User: Here are a 64-residue minibinder and its target, a DUF4376 domain-containing protein from Megamonas.

Target: MLQKEYLIKFNQDGSRENTYANLVHYNVKIDENNIETITNIVDNFDYQKCLDEGYEWVSNDDYQKLIGNYDGQEYIKTKNGFIPKPPYEPTLEELKKNKIKQAGELFAQKRDAIRWIKVDDVNIYGFDCSSEDITNFTAAYIGLTNNLTKNNTIFYKVWLTKDTKGIVSLNIDQMTTVYNTVRNSQFENYTWYEDIKNKINNCNTKEELQSIIIE

Starting binder: SRRLTRKEARRAKLRRYLRGALARLGVEVPDDATIPELKAELRKALGKDRADSLISFAEEIAAQ

Predicted starting complex, target first:
Amino acid sequence: MLQKEYLIKFNQDGSRENTYANLVHYNVKIDENNIETITNIVDNFDYQKCLDEGYEWVSNDDYQKLIGNYDGQEYIKTKNGFIPKPPYEPTLEELKKNKIKQAGELFAQKRDAIRWIKVDDVNIYGFDCSSEDITNFTAAYIGLTNNLTKNNTIFYKVWLTKDTKGIVSLNIDQMTTVYNTVRNSQFENYTWYEDIKNKINNCNTKEELQSIIIE
Amino acid sequence: SRRLTRKEARRAKLRRYLRGALARLGVEVPDDATIPELKAELRKALGKDRADSLISFAEEIAAQ
């Protein structure tokens, strides 16, 4: 059994950085004293230079263990020998990034959500708040403020119930209430989003991060 | 077509590695030996465990 079947440099975390192999990059022969002797094969390859750079000899048995061919489990090198490659554990920074992404999705949902607004003593209507809806509403509101509409009202498509839409007539007081309500809710949502990002970024432990609730 | 060119290059590298290994073991093979035949000769010369290790390594570096 050859001890010099592979020539491997290991990363600081024990994973394999680079590998050279007997019969591919160099050739191993056993002399009459049972000593393994090395001949370089590939141009510009020098096994001694590799050793000087921290490469290590690895037997075929150890290589098979490292790559998972014996038990399906890859191994890493430590000062105490080969140990099973640890299961992936996300870093605090990866967990922060994921939680910020989650907060961003909720921000977008809240930004675009239908707002149910009491426009007078008796009427509550739902207003769509996508970017296009905000543009349409703003144009209608400007028209009212400039006295460009008959009787200072506009026709506007609203949710009458969660399942039905209809066209209603809205005056300037009602549209002002809608405008202020939407604007204030958007500001509150943006402020929440900036605050939650700051809370997430300021966490120093996974436990602190886990305690932050996105809702 | 570009993928087929890469695949052909990979197979050519693998063939070269396997033939080189057999030559260093002193095993003569026909010039037209197929990759399965080269693998079979390696298993015969090295035993299954060593040969399969070398084959897997050669496939990995050929794919680079």

How does the binder sit?

Advisor: All structures and binding outcomes here are computed, not measured. Binder helices 1 and 2 meet a target loop, with Ala21, Arg24, Leu25 and Leu46 around the target's Leu23. On helix 3, Arg50 pairs with target Glu5, Ser53 hydrogen-bonds to target Tyr6, Asn60 and Gln64, and Phe57 lies across neighbouring strands. Each mutant is built on and compared with the reference, the best design so far.

User: Which way, if any, would p.Arg24Leu with p.Leu46Asn move binding?

Advisor: Downward, by prediction. Arg24 hydrogen-bonds to target Leu23's backbone, and Leu46 rests against that residue. Leucine cannot make that bond and asparagine is less greasy, but the mutant's placement is uncertain and either could be responsible.

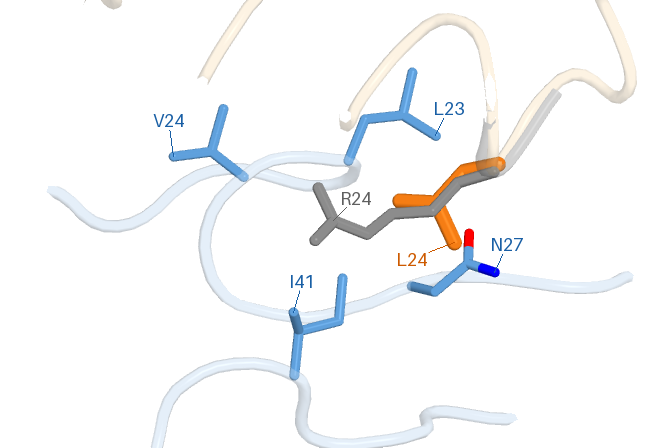
Overlay of p.Arg24Leu near target Leu23, Asn27 and Ile41, with the old side chain gray, the new orange and the target blue. Throughout, dashed lines are the polar contacts of just the one model drawn; the text counts only contacts that most of the models share.

User: Is p.Leu25Met likely to hurt the interaction?

Advisor: No, it should help greatly, and becomes the reference. Methionine touches target Leu23, as leucine does. Elsewhere, binder Asp49, Leu54 and Phe57 gain target Asn69, Val24 and Tyr63 respectively, while other contacts lapse. Flexible methionine may let the binder resettle.

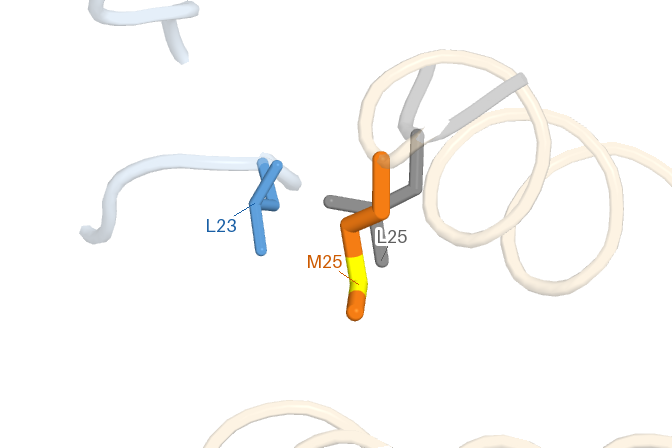
p.Leu25Met beside target Leu23.

User: Does p.Arg24Glu with p.Leu54Tyr hold the target more firmly?

Advisor: No, far less firmly in the prediction, with no reliable pose. Reversing Arg24's charge removes its hydrogen-bond donor, while tyrosine may crowd target Leu23 and Val24, where Leu54 fits. Their effects cannot be separated.

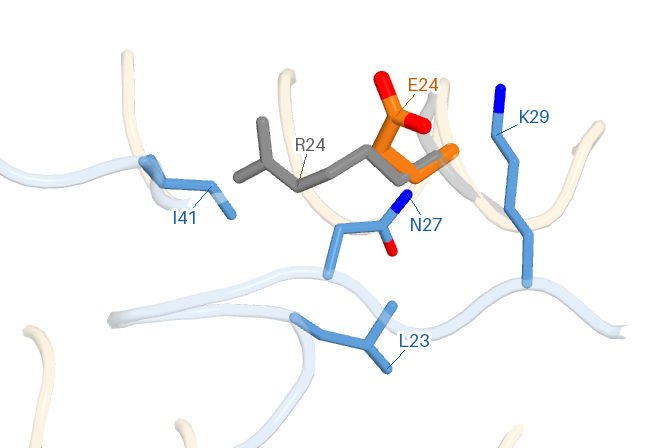
Overlay of p.Arg24Glu near target Leu23, Lys29 and Ile41.

User: Should I worry that p.Ser53Asp might wreck binding?

Advisor: Yes, binding is predicted to worsen sharply. Ser53 hydrogen-bonds to target Gln64, whereas the mutant has no dependable placement. A larger, charged group probably suits this close approach poorly.

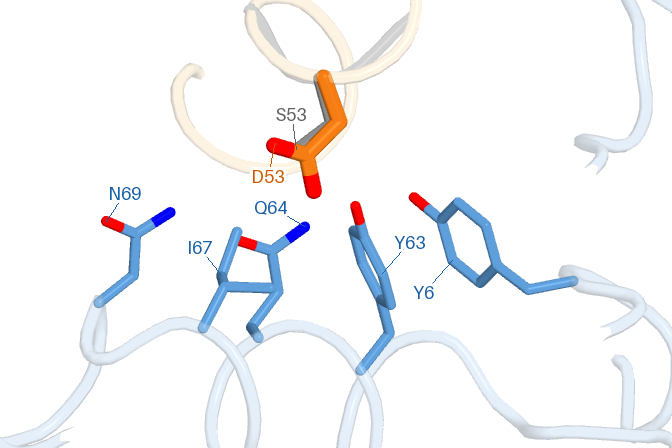
Overlay of p.Ser53Asp near target Tyr6, Tyr63 and Gln64.

User: Should p.Asp49Ser with p.Leu54Gln bind worse than the reference?

Advisor: No, it should bind better, and both mutations carry forward. Position 49 exchanges contact with target Asn69 for hydrogen bonds to Asn60 and, through its own backbone, Gln64. Position 54 trades hydrophobic contact with target Leu23 and Val24 for a bond to Asn22's backbone. Either polar match could contribute.

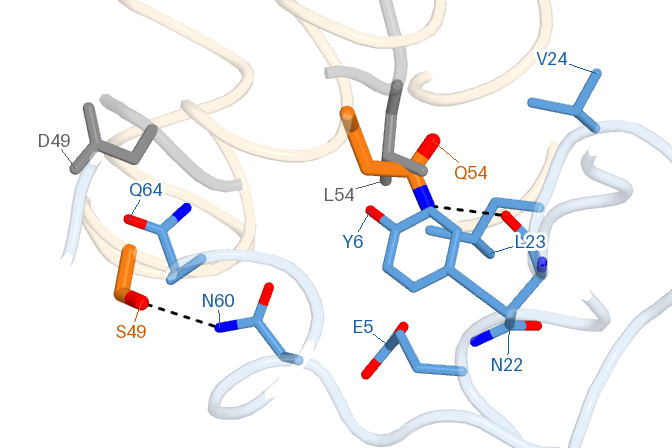
p.Asp49Ser and p.Leu54Gln among target Asn22, Asn60 and Gln64.

User: In what direction, if any, does p.Ser56Trp move binding?

Advisor: Steeply downward, as modelled. Ser56 grazes target Ile67, but tryptophan finds no lasting partner. Binder Ser49 and Ser53 both lose their bonds to target Asn60, suggesting that the bulk unsettles helix 3.

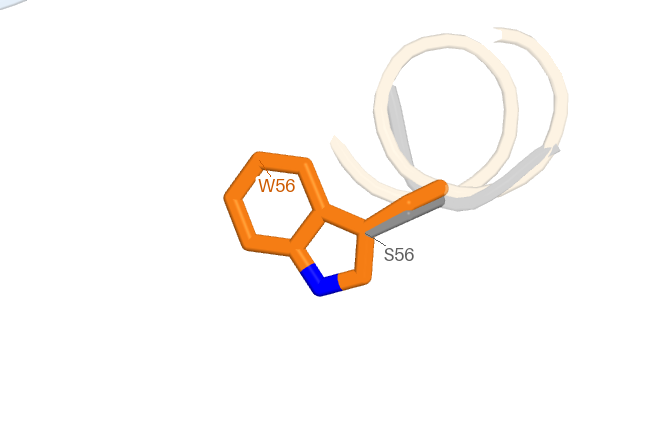
Overlay of p.Ser56Trp, with no target residue near enough to draw.

User: Would p.Phe57Gln with p.Glu60Leu hurt the interaction?

Advisor: Yes, it is predicted to hurt badly, leaving the pose unresolved. Phe57 covers target Thr19, Ala21, Val24 and His25, and Glu60 forms a salt bridge with target Arg16. The aromatic ring and the charge vanish together, so either loss may matter.

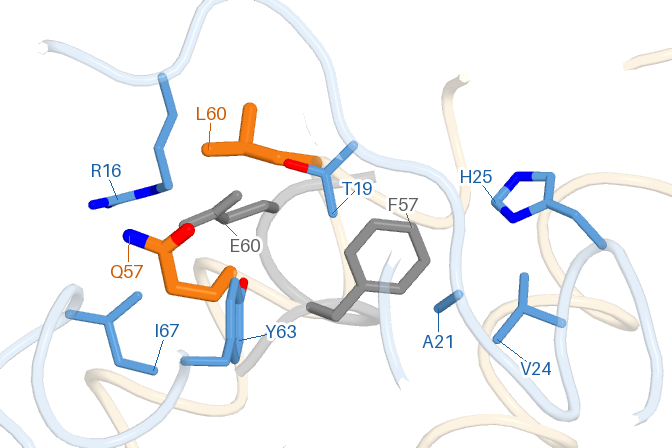
p.Phe57Gln and p.Glu60Leu near target Arg16, Val24 and His25.

User: I'm curious whether p.Leu46Met leaves the target bound more firmly.

Advisor: No, about as firmly by prediction, so Leu46 stays. Leucine rests against target Leu23 and methionine only brushes it, suggesting some latitude here.

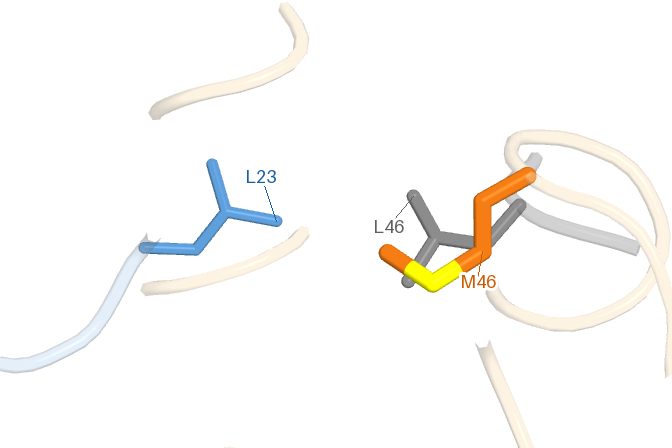
p.Leu46Met beside target Leu23.

User: Is p.Ser53Thr with p.Glu60Gln cause for worry?

Advisor: Yes, predicted binding falls a long way. Threonine keeps serine's contacts with target Tyr6, Tyr63 and Gln64 but loses the bond to Asn60. Neutral Gln60 gives up the salt bridge to target Arg16, and binder Ser49 loses its hydrogen bonds. Both mutations could be disturbing this polar network.

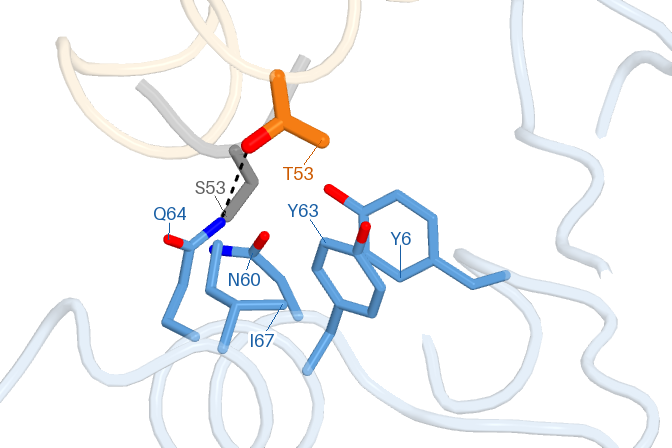
p.Ser53Thr among target Tyr6, Asn60 and Gln64.

User: Should p.Arg50Gln with p.Ser53Ala bind worse?

Advisor: Yes, far worse in the model, with no trustworthy pose. Glutamine lacks the charge Arg50 offers target Glu5, and alanine lacks the hydroxyl Ser53 offers target Asn60 and Gln64. Neither can be singled out.

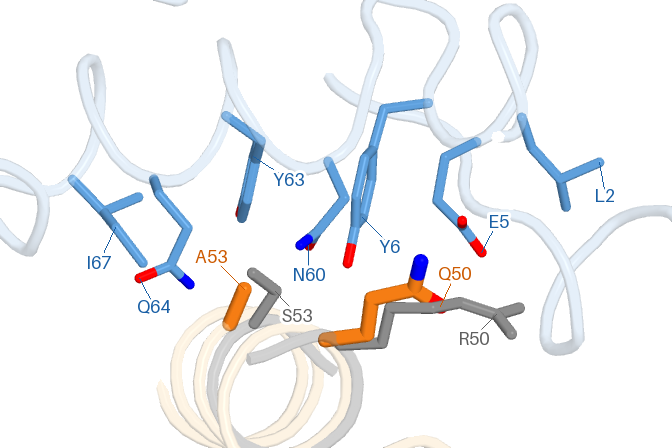
Overlay of p.Arg50Gln and p.Ser53Ala near target Glu5, Asn60 and Gln64.

User: Which way does p.Ser53Thr with p.Gln54Tyr shift binding?

Advisor: Far downward, by prediction, and the placement is doubtful. Threonine adds a methyl group where Ser53 fits against target Tyr6 and Tyr63, while a bulky ring replaces the amide bonded to target Asn22's backbone. Crowding at either site is plausible.

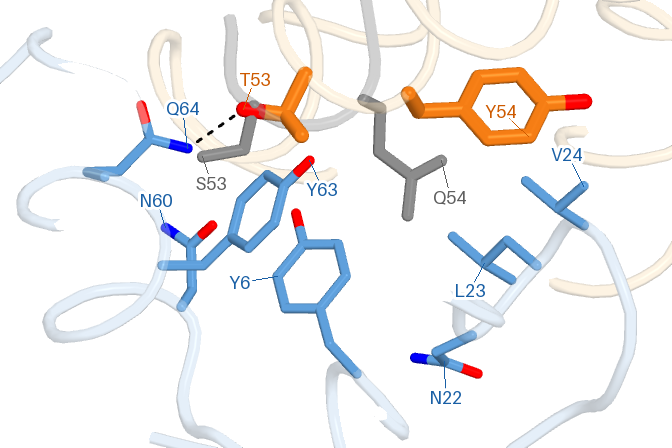
p.Ser53Thr and p.Gln54Tyr near target Tyr6, Asn22 and Tyr63.

User: Is p.Arg50Leu likely to harm the interaction?

Advisor: Yes, severe harm is predicted, and no convincing pose emerges. Arg50 pairs with target Glu5 and leans on target Asn60. Leucine has neither its charge nor its reach, and this lone mutation suggests arginine is an anchor.

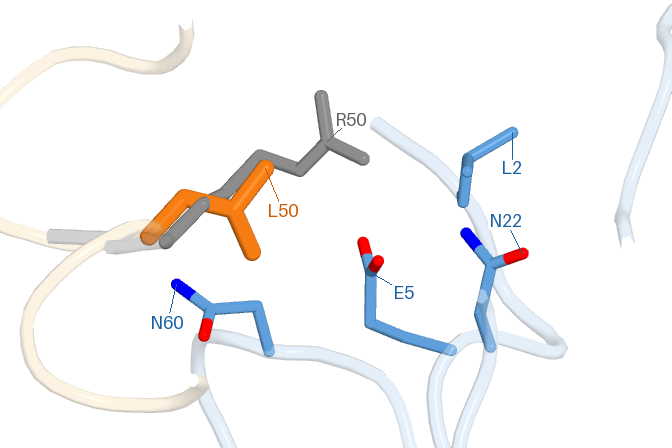
Overlay of p.Arg50Leu near target Glu5 and Asn60.

User: Does p.Arg24Met with p.Met25Leu grip more firmly than the reference?

Advisor: Yes, more firmly as computed, making it the new reference. Arg24 bonds to target Leu23's backbone and touches Ile41; Met24 instead lies against target Leu23, Asn27 and Ile41, plausibly a good fit for a flexible nonpolar chain. The restored Leu25 keeps contact with target Leu23, so methionine is not essential there. The credit cannot be divided.

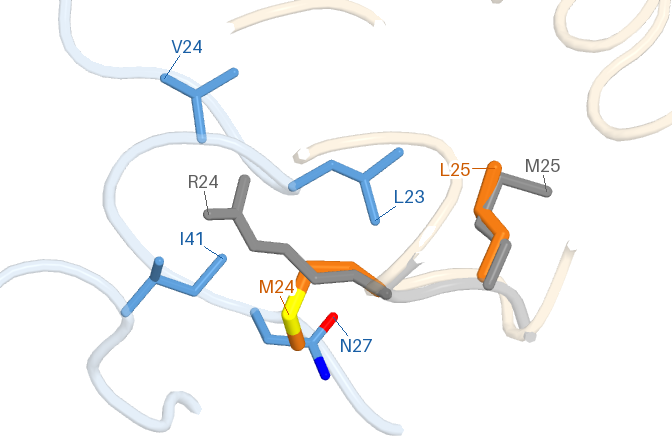
p.Arg24Met and p.Met25Leu near target Leu23, Asn27 and Ile41.

User: Might p.Ser49Asp with p.Gln54Leu wreck binding?

Advisor: Yes, predicted binding collapses, and the pose is uncertain. These reversions remove the side chains that hydrogen-bond to target Asn60 and to target Asn22's backbone, which probably explains the loss.

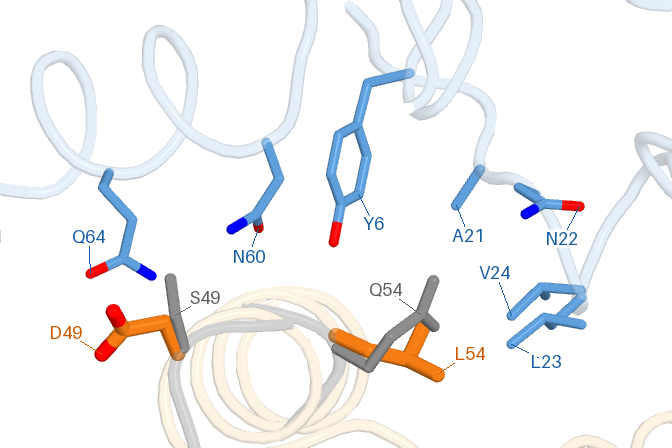
Overlay of p.Ser49Asp and p.Gln54Leu near target Asn22, Asn60 and Gln64.

User: Should p.Ser49Asp alone bind worse than the reference?

Advisor: Yes, it is expected to bind much worse. Aspartate keeps the backbone bond to target Gln64 but loses serine's bond to target Asn60. This isolates position 49, where a small neutral hydroxyl appears to matter.

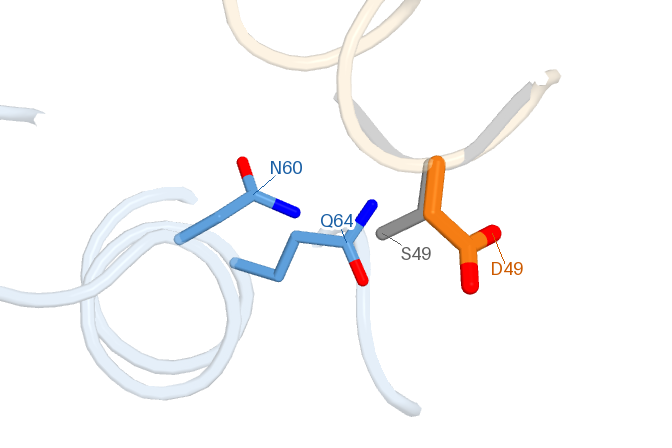
p.Ser49Asp beside target Asn60 and Gln64.

User: In what direction, if any, would p.Met24Asn move binding?

Advisor: Predicted binding stays about level, and Met24 remains. Asparagine keeps target Ile41 and swaps methionine's contacts with target Leu23 and Asn27 for a bond to Leu23's backbone, apparently an even trade.

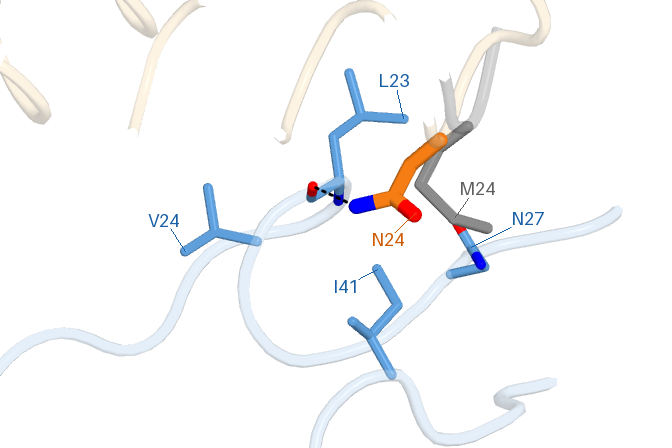
p.Met24Asn near target Leu23, Asn27 and Ile41.

User: Would p.Arg50Lys with p.Phe57Tyr hurt the interaction?

Advisor: Yes, heavily by prediction, with no settled pose. Lysine keeps the charge but may not reach target Glu5 as arginine does, and tyrosine's hydroxyl may fit poorly around target Ala21 and Val24. Either could be the cause.

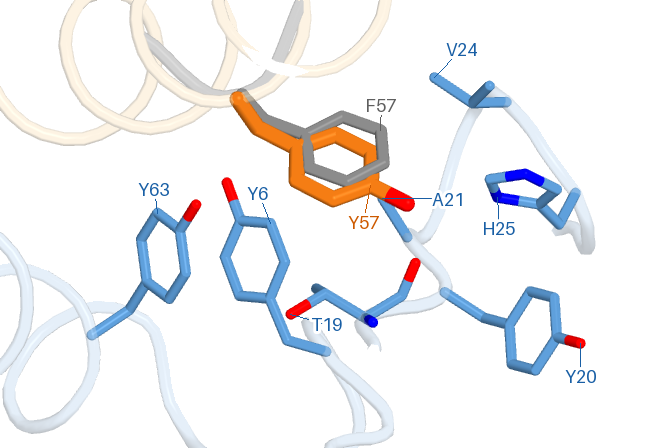
Overlay of p.Phe57Tyr near target Thr19, Ala21 and Val24.

User: Which design is best overall?

Advisor: The one carrying p.Arg24Met, p.Asp49Ser and p.Leu54Gln. It is predicted to bind far better than the start, with a confidently modelled interface.

Final binder: SRRLTRKEARRAKLRRYLRGALAMLGVEVPDDATIPELKAELRKALGKSRADSQISFAEEIAAQ

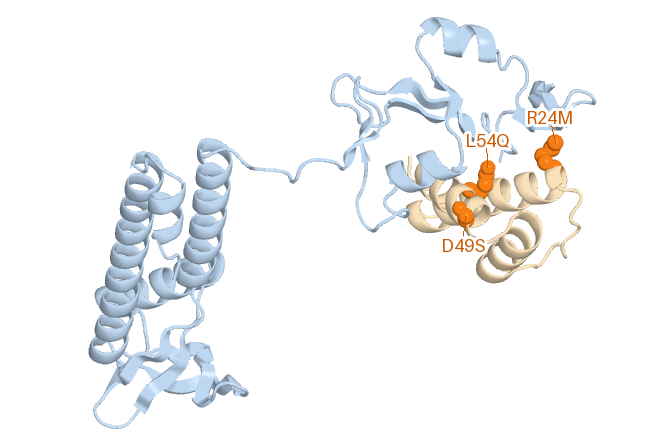
The final complex, target pale blue and binder pale orange, with changed side chains as orange spheres.

User: What does this target want from a binder?

Advisor: The predictions favor a precise polar face on helix 3: Arg50 for target Glu5, and small serines at 49 and 53 for target Asn60 and Gln64. They also support Gln54 for target Asn22's backbone, Phe57 over target Ala21 and Val24, and Glu60 for target Arg16, though these three are only changed alongside other mutations.

Around target Leu23 they allow more freedom: methionine or asparagine at binder position 24, and leucine or methionine at 25 and 46. They argue against aspartate at 49 or 53, leucine at 50 and tryptophan at 56. Every mutant replacing Arg50, Ser53 or Phe57 has much weaker predicted binding, even when the substitutions look conservative.